# Nanobody design against a DWNN domain-containing protein

The target was a DWNN domain-containing protein from Gouania willdenowi, possibly a single domain of the full protein. The binder was a 118-residue nanobody, numbered here sequentially rather than by an antibody scheme.

Target sequence: MAHIHYKFSSKLSYATVVFDSPHITLSDLKNQIMGREKLRAADCDLQITSAQTKEEYTDDNDLIPKGSSVIVRRIPIIGGRSKSSKTHKV

Starting nanobody: QVQLVESGGGLVQPGGSLRLSCVASGFTVSSFTMNWFRQAPGKEREFVAGVLSIGGTIYYADSVKGRFTVSRDDAKNTVYLQMNSLKPEDTGVYYCKRLKRPGYPALWGQGTQVTVSS

The site on the target was an acidic stretch, mostly loop, from Gln52 to Asp62, together with the strand residues His23, Leu63 and Pro65. All structures and binding outcomes below were computed, and none was measured. Each candidate was built from the running best and compared with it.

## 1. Arg101Thr

The binder's Arg101, in CDR3, packed against target Glu55. Swapping it for threonine probably left the binder holding the target far less tightly. No reliable bound structure emerged. Threonine may have lacked the reach and positive charge that suited arginine to this acidic loop.

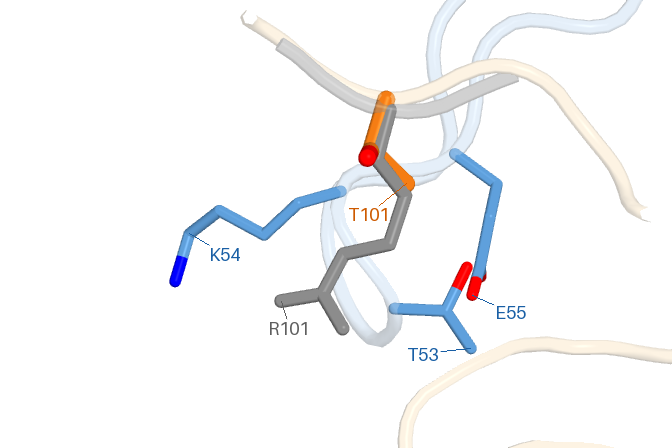
Arg101Thr near target Thr53, Lys54 and Glu55, with the old side chain gray, the new one orange and the target's residues blue. Here and below, any dashes link polar atoms that lie close in one sampled model; the text follows the consensus of the predictions, so the two can differ.

## 2. Thr33Pro

In the binder's CDR1, Thr33 hydrogen-bonded to target Glu55 through both backbone and side chain. When proline was tried, predicted binding dropped sharply, and the binder's placement became uncertain. Proline has neither a backbone NH nor a hydroxyl, so it presumably lost both bonds.

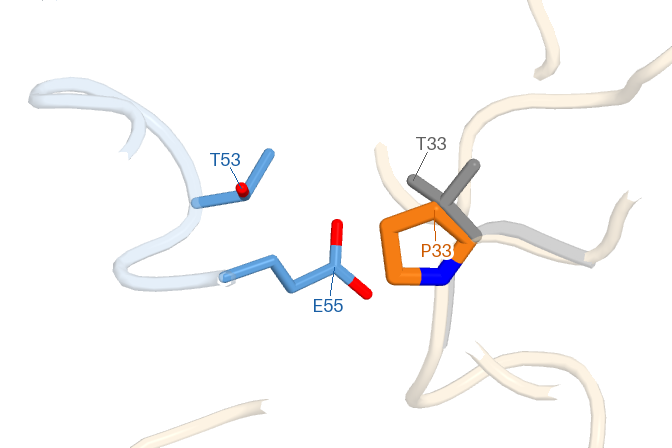
Thr33Pro, laid onto the earlier pose, beside target Thr53 and Glu55.

## 3. Leu99His and Lys100Thr

In CDR3, the binder's Leu99 packed against target Glu55 and Tyr57. Its neighbour Lys100 lay against target Glu56 and Thr58, joining Glu56 through a salt bridge and a backbone-to-backbone hydrogen bond. When both swaps were introduced, modelled binding was greatly weakened, with no dependable complex. Threonine cannot form that salt bridge, but either swap could have been responsible.

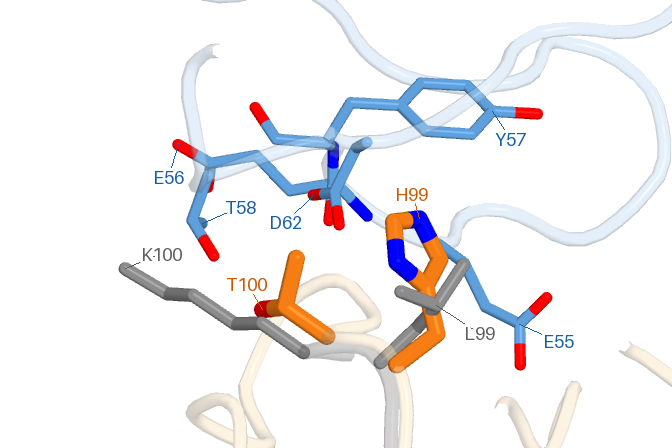
Leu99His and Lys100Thr, laid onto the earlier pose, with target Glu55, Glu56, Tyr57, Thr58 and Asp62.

## 4. Ile54Val and Leu99Phe

This candidate shortened the binder's Ile54, a CDR2 residue resting on target Gln52 and Thr53, and enlarged Leu99, which met target Glu55 and Tyr57. The pair was predicted to make it bind much worse. Without a trustworthy structure, lost packing at one position could not be distinguished from crowding at the other.

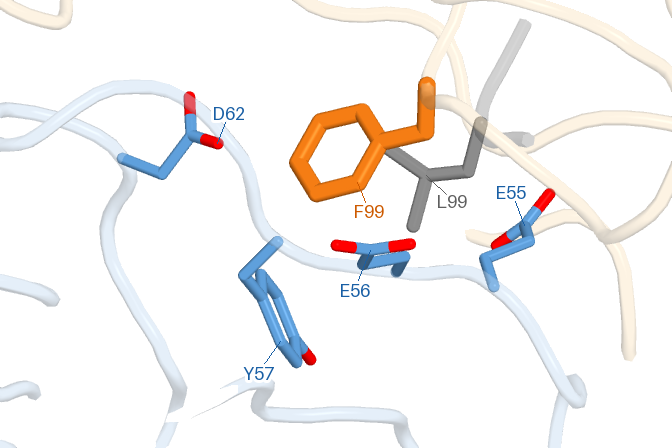
Leu99Phe from the double swap, with target Glu55, Glu56, Tyr57 and Asp62.

## 5. Ser53Asp

The binder's Ser53, in CDR2, hydrogen-bonded to target Glu55. Aspartate in its place tended to worsen computed binding severely, leaving the docking unresolved. Replacing a hydrogen-bond donor with a negative charge probably repelled the glutamate.

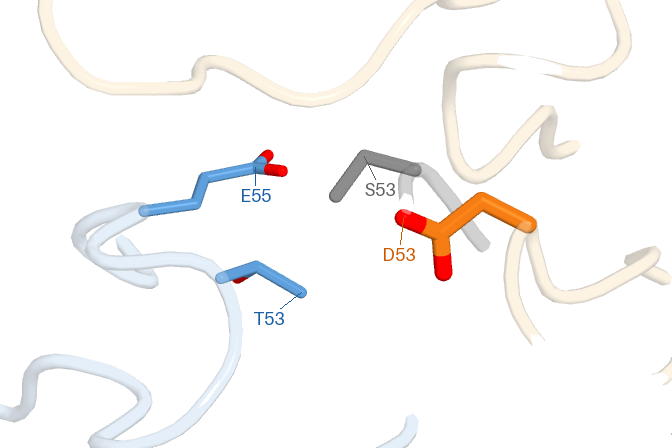
Ser53Asp beside target Thr53 and Glu55.

## 6. Thr33Val

Valine kept the shape of the binder's Thr33, which bonded to target Glu55, but exchanged its hydroxyl for a methyl group. Judged against the running best, it conferred greatly diminished predicted binding, with no credible pose. Because valine retains a backbone NH, the result suggested that the hydroxyl itself mattered.

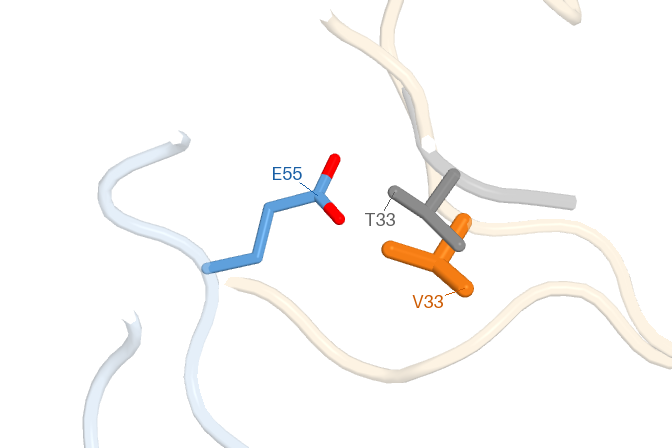
Thr33Val beside target Glu55.

## 7. Leu99Val

The binder's Leu99, lying against target Glu55 and Tyr57, became valine. This probably left the binder gripping the target far less tightly, and its position could not be established. The shorter side chain may have failed to reach Tyr57.

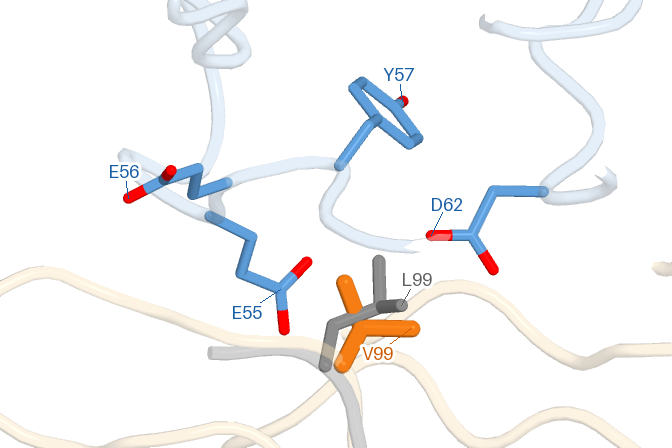
Leu99Val, laid onto the earlier pose, with target Glu55, Glu56, Tyr57 and Asp62.

## 8. Leu99Phe

Phenylalanine was now tried alone in place of the binder's Leu99, beside target Glu55 and Tyr57. Modelled binding fell steeply, again without a reliable complex. The rigid ring may have fitted poorly. This swap was enough to account for candidate 4, leaving the effect of Ile54Val unknown.

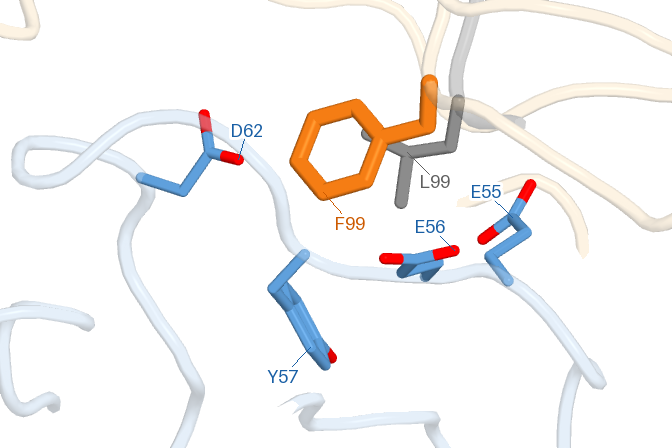
Leu99Phe with target Glu55, Glu56, Tyr57 and Asp62.

## 9. Leu99Lys

Lysine put a positive charge where the binder's Leu99 had touched target Glu55 and Tyr57. When it was introduced, predicted binding was greatly weakened, and no convincing arrangement was found. Despite the nearby acids, burying a charge here may have been costly. The starting design remained the running best.

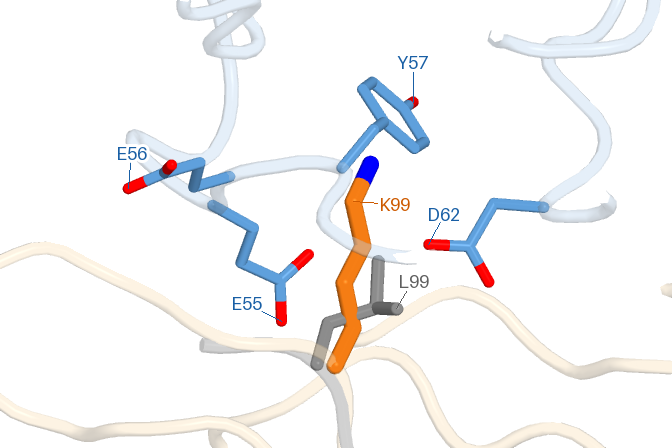
Leu99Lys, laid onto the earlier pose, with target Glu55, Glu56, Tyr57 and Asp62.

## 10. Phe32Lys and Tyr59Leu

The binder's Phe32, in CDR1, only grazed target Glu55, while its Tyr59, in CDR2, packed against target Leu63 and Pro65. Together, the swaps were predicted to make it bind better.

Lys32 remained marginal to Glu55, and Leu59 settled against target His23 and Pro65. Leucine may have fitted this less polar patch better, and lysine may have complemented the site's negative charge, but this candidate could not separate the two. Both were carried forward.

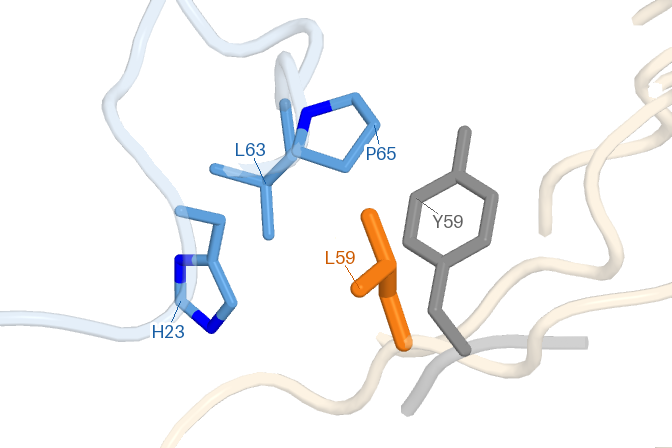
Tyr59Leu with target His23, Leu63 and Pro65.

## 11. Leu99Met

Methionine replaced the binder's Leu99 against target Glu55 and Tyr57. This swap tended to improve computed binding and joined the running best.

Met99 kept both contacts and added target Glu56. Elsewhere, binder Glu44 hydrogen-bonded to target Asn61 and binder Asp62 to target His23, while binder Phe37 lost touch with Asn61. A flexible, unbranched, uncharged side chain seemed to follow the loop's surface well.

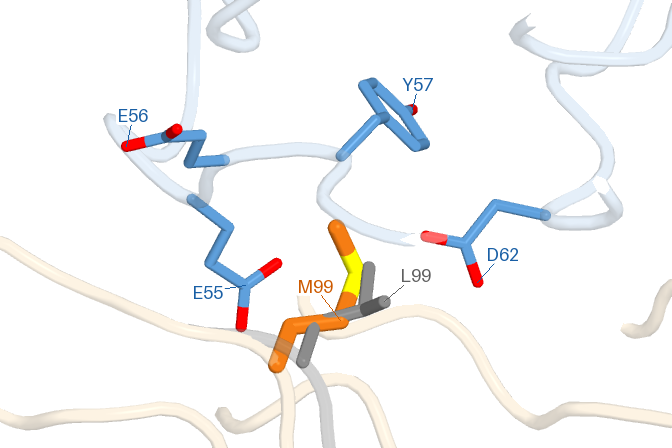
Leu99Met with target Glu55, Glu56, Tyr57 and Asp62.

## 12. Asn35Trp and Lys100Ser

The binder's Asn35 brushed target Asp62, whereas its Lys100 bonded to target Glu56 and packed against Glu56 and Thr58. Relative to the running best, the two swaps conferred much poorer predicted binding.

Ser100 kept only the backbone hydrogen bond, and Trp35 merely skimmed target Asp62 and Leu63. Binder Phe37, Glu44 and Leu59 also lost contacts. Losing lysine's salt bridge and packing was a plausible cause, though tryptophan's bulk may have contributed.

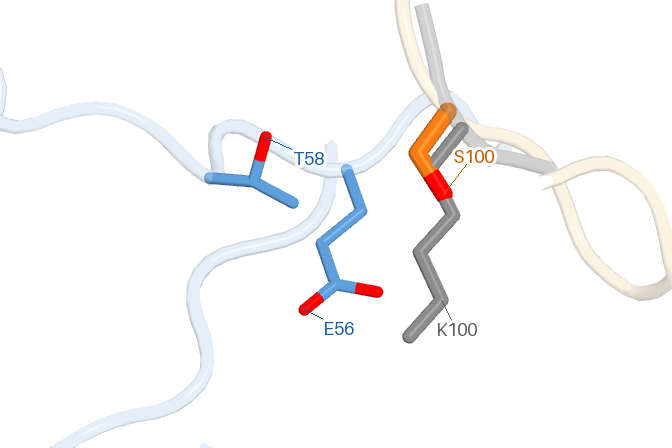
Lys100Ser with target Glu56 and Thr58.

## 13. Met99Lys

The binder's Met99, which lay along target Glu55, Glu56 and Tyr57, became lysine. This probably left the binder holding the target less tightly.

Lys99 still packed against Glu55 and Tyr57, but not Glu56. It formed a salt bridge with target Asp62, while binder Lys97 lost its own bridge to that residue. The new charge apparently competed for a partner already engaged.

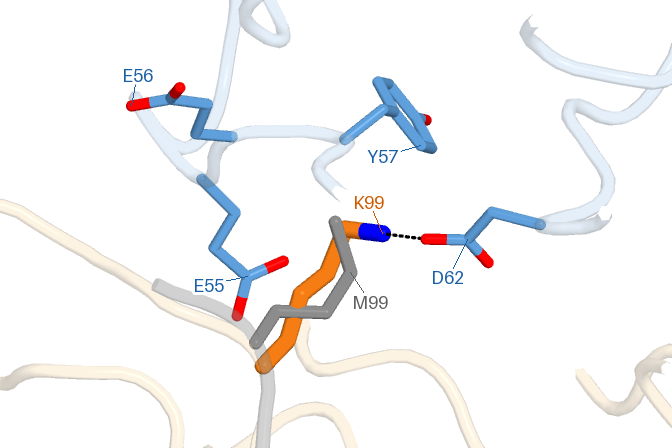
Met99Lys with target Glu55, Glu56, Tyr57 and Asp62.

## 14. Thr33Lys and Ser53Tyr

The binder's Thr33 and Ser53 both hydrogen-bonded to target Glu55. With lysine and tyrosine tried in their places, modelled binding dropped sharply.

The nanobody docked differently, with Lys33 forming a salt bridge to target Asp62 and Tyr53 scarcely reaching Glu55. The two small hydroxyl-bearing residues had probably helped fix the original orientation, although neither swap could be blamed alone.

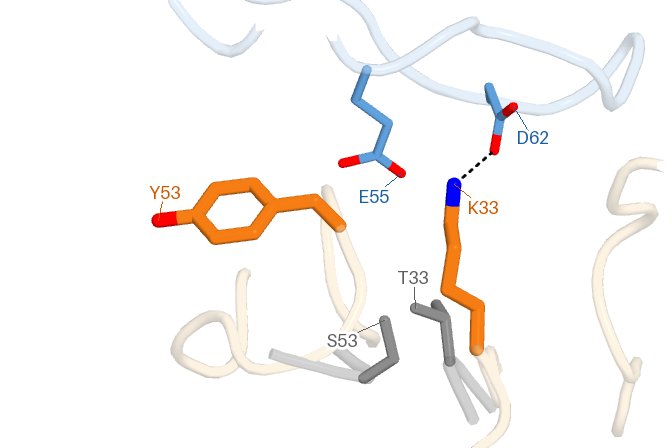
Thr33Lys and Ser53Tyr, with the old binder laid onto the new pose, near target Glu55 and Asp62.

## 15. Leu59Tyr

In the running best, the binder's Leu59 touched target His23, Leu63 and Pro65. When the original tyrosine was reintroduced, predicted binding was greatly weakened.

Tyr59 retained only Pro65, and binder Ile54, Met99 and Pro102 lost their contacts with target Gln52, Glu56 and Lys54, respectively. The larger ring may have shifted the whole interface. This reversal supported leucine's contribution in candidate 10, while that of Lys32 remained untested.

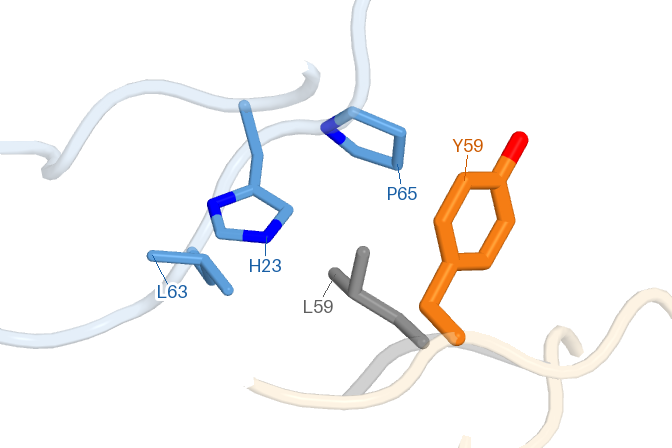
Leu59Tyr with target His23, Leu63 and Pro65.

## 16. Leu52Arg and Met99Val

The binder's Leu52, in CDR2, rested on target Pro65, and its Met99 spanned target Glu55 to Tyr57. The paired swaps were predicted to make it bind far worse.

Arg52 made only glancing contact with target Tyr57, Leu63 and Pro65, and Val99 reached just Glu55. Binder Phe37 and Glu44 lost contacts too. Valine again looked too short, but arginine may have shared the blame.

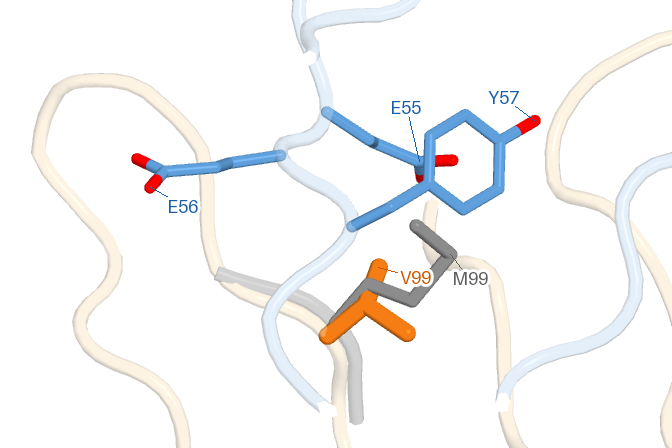
Met99Val with target Glu55, Glu56 and Tyr57.

## 17. Ala106Val

The binder's Ala106, in CDR3, lay at the fringe of the interface near target Thr58. Valine there tended to improve computed binding and was carried forward.

Val106 still hardly touched Thr58. Binder Phe37 regained target Asn61, but Lys97 lost a hydrogen bond to target Thr58 and Met99 lost contact with target Glu56. These contacts did not explain the gain.

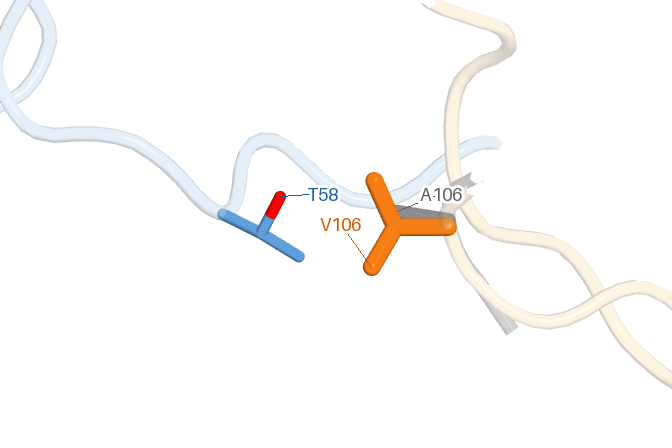
Ala106Val beside target Thr58.

## 18. Thr33His

Histidine replaced the binder's Thr33, whose backbone and hydroxyl bonded to target Glu55. Compared with the running best, it conferred diminished predicted binding.

His33 kept the backbone bond and packed against Glu55, but the side-chain hydrogen bond disappeared, and binder Leu59 lost target His23. Packing apparently could not substitute for the hydroxyl.

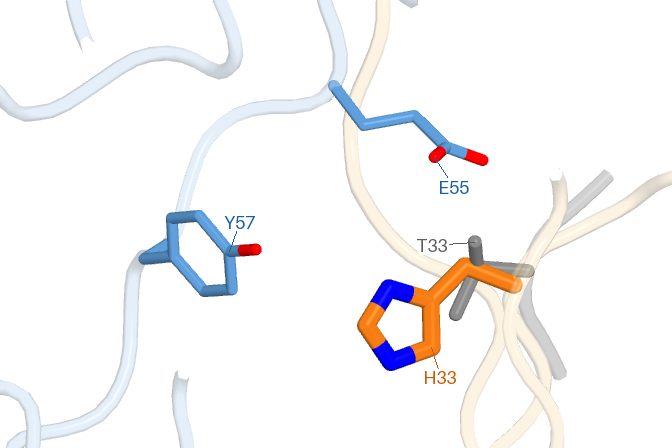
Thr33His with target Glu55 and Tyr57.

## 19. Leu52Ile

The binder's Leu52, by now only lightly touching target Pro65, became isoleucine. This probably left it binding about as tightly as before.

Ile52 packed against Pro65, while binder Pro102 lost contact with target Lys54. The changes may have offset each other, and the running best stayed as it was.

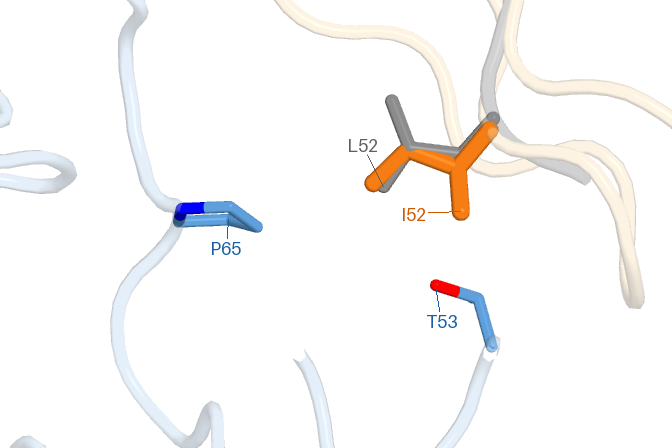
Leu52Ile with target Thr53 and Pro65.

## What the target wants from a binder

Candidate 17 was the overall best, carrying Phe32Lys, Tyr59Leu, Leu99Met and Ala106Val. It was predicted to bind far better than the starting design, with a confidently modelled interface.

Final nanobody: QVQLVESGGGLVQPGGSLRLSCVASGFTVSSKTMNWFRQAPGKEREFVAGVLSIGGTILYADSVKGRFTVSRDDAKNTVYLQMNSLKPEDTGVYYCKRMKRPGYPVLWGQGTQVTVSS

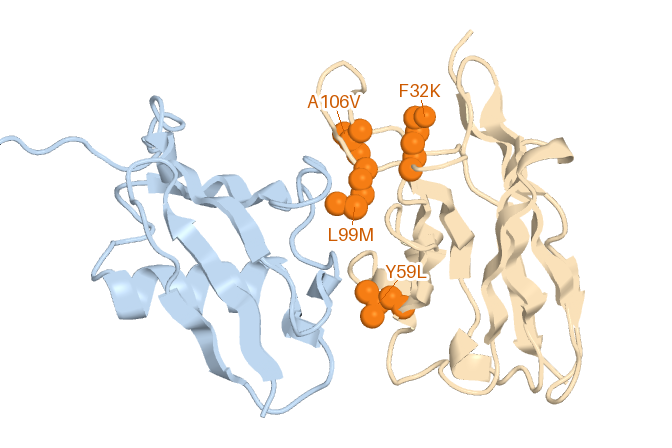
The final complex, with the target pale blue, the binder pale orange and the side chains that differ from the start as orange spheres.

Around target Glu55, the predictions favored small hydrogen-bond donors at binder positions 33 and 53, with Arg101 packed alongside. Binder Lys100 paired with target Glu56, and binder Lys97 with target Asp59 and Asp62, although Lys100 was changed only in double swaps and Lys97 never. Binder Phe37, Glu44, Arg45, Phe47 and Trp108 supplied framework contacts that also went untested.

For packing, the predictions favored flexible, uncharged methionine at binder position 99, against target Glu55 and Tyr57, and leucine over tyrosine at position 59, against target His23, Leu63 and Pro65. Position 52 accepted leucine or isoleucine, and valine was preferred to alanine at 106 for no evident reason.

The predictions argued against removing the hydroxyl at binder position 33, placing an acid at 53, exchanging Arg101 for threonine, or putting a short, aromatic or charged side chain at 99. Even on this acidic surface, a new salt bridge did not ensure better predicted binding when existing contacts were lost with it.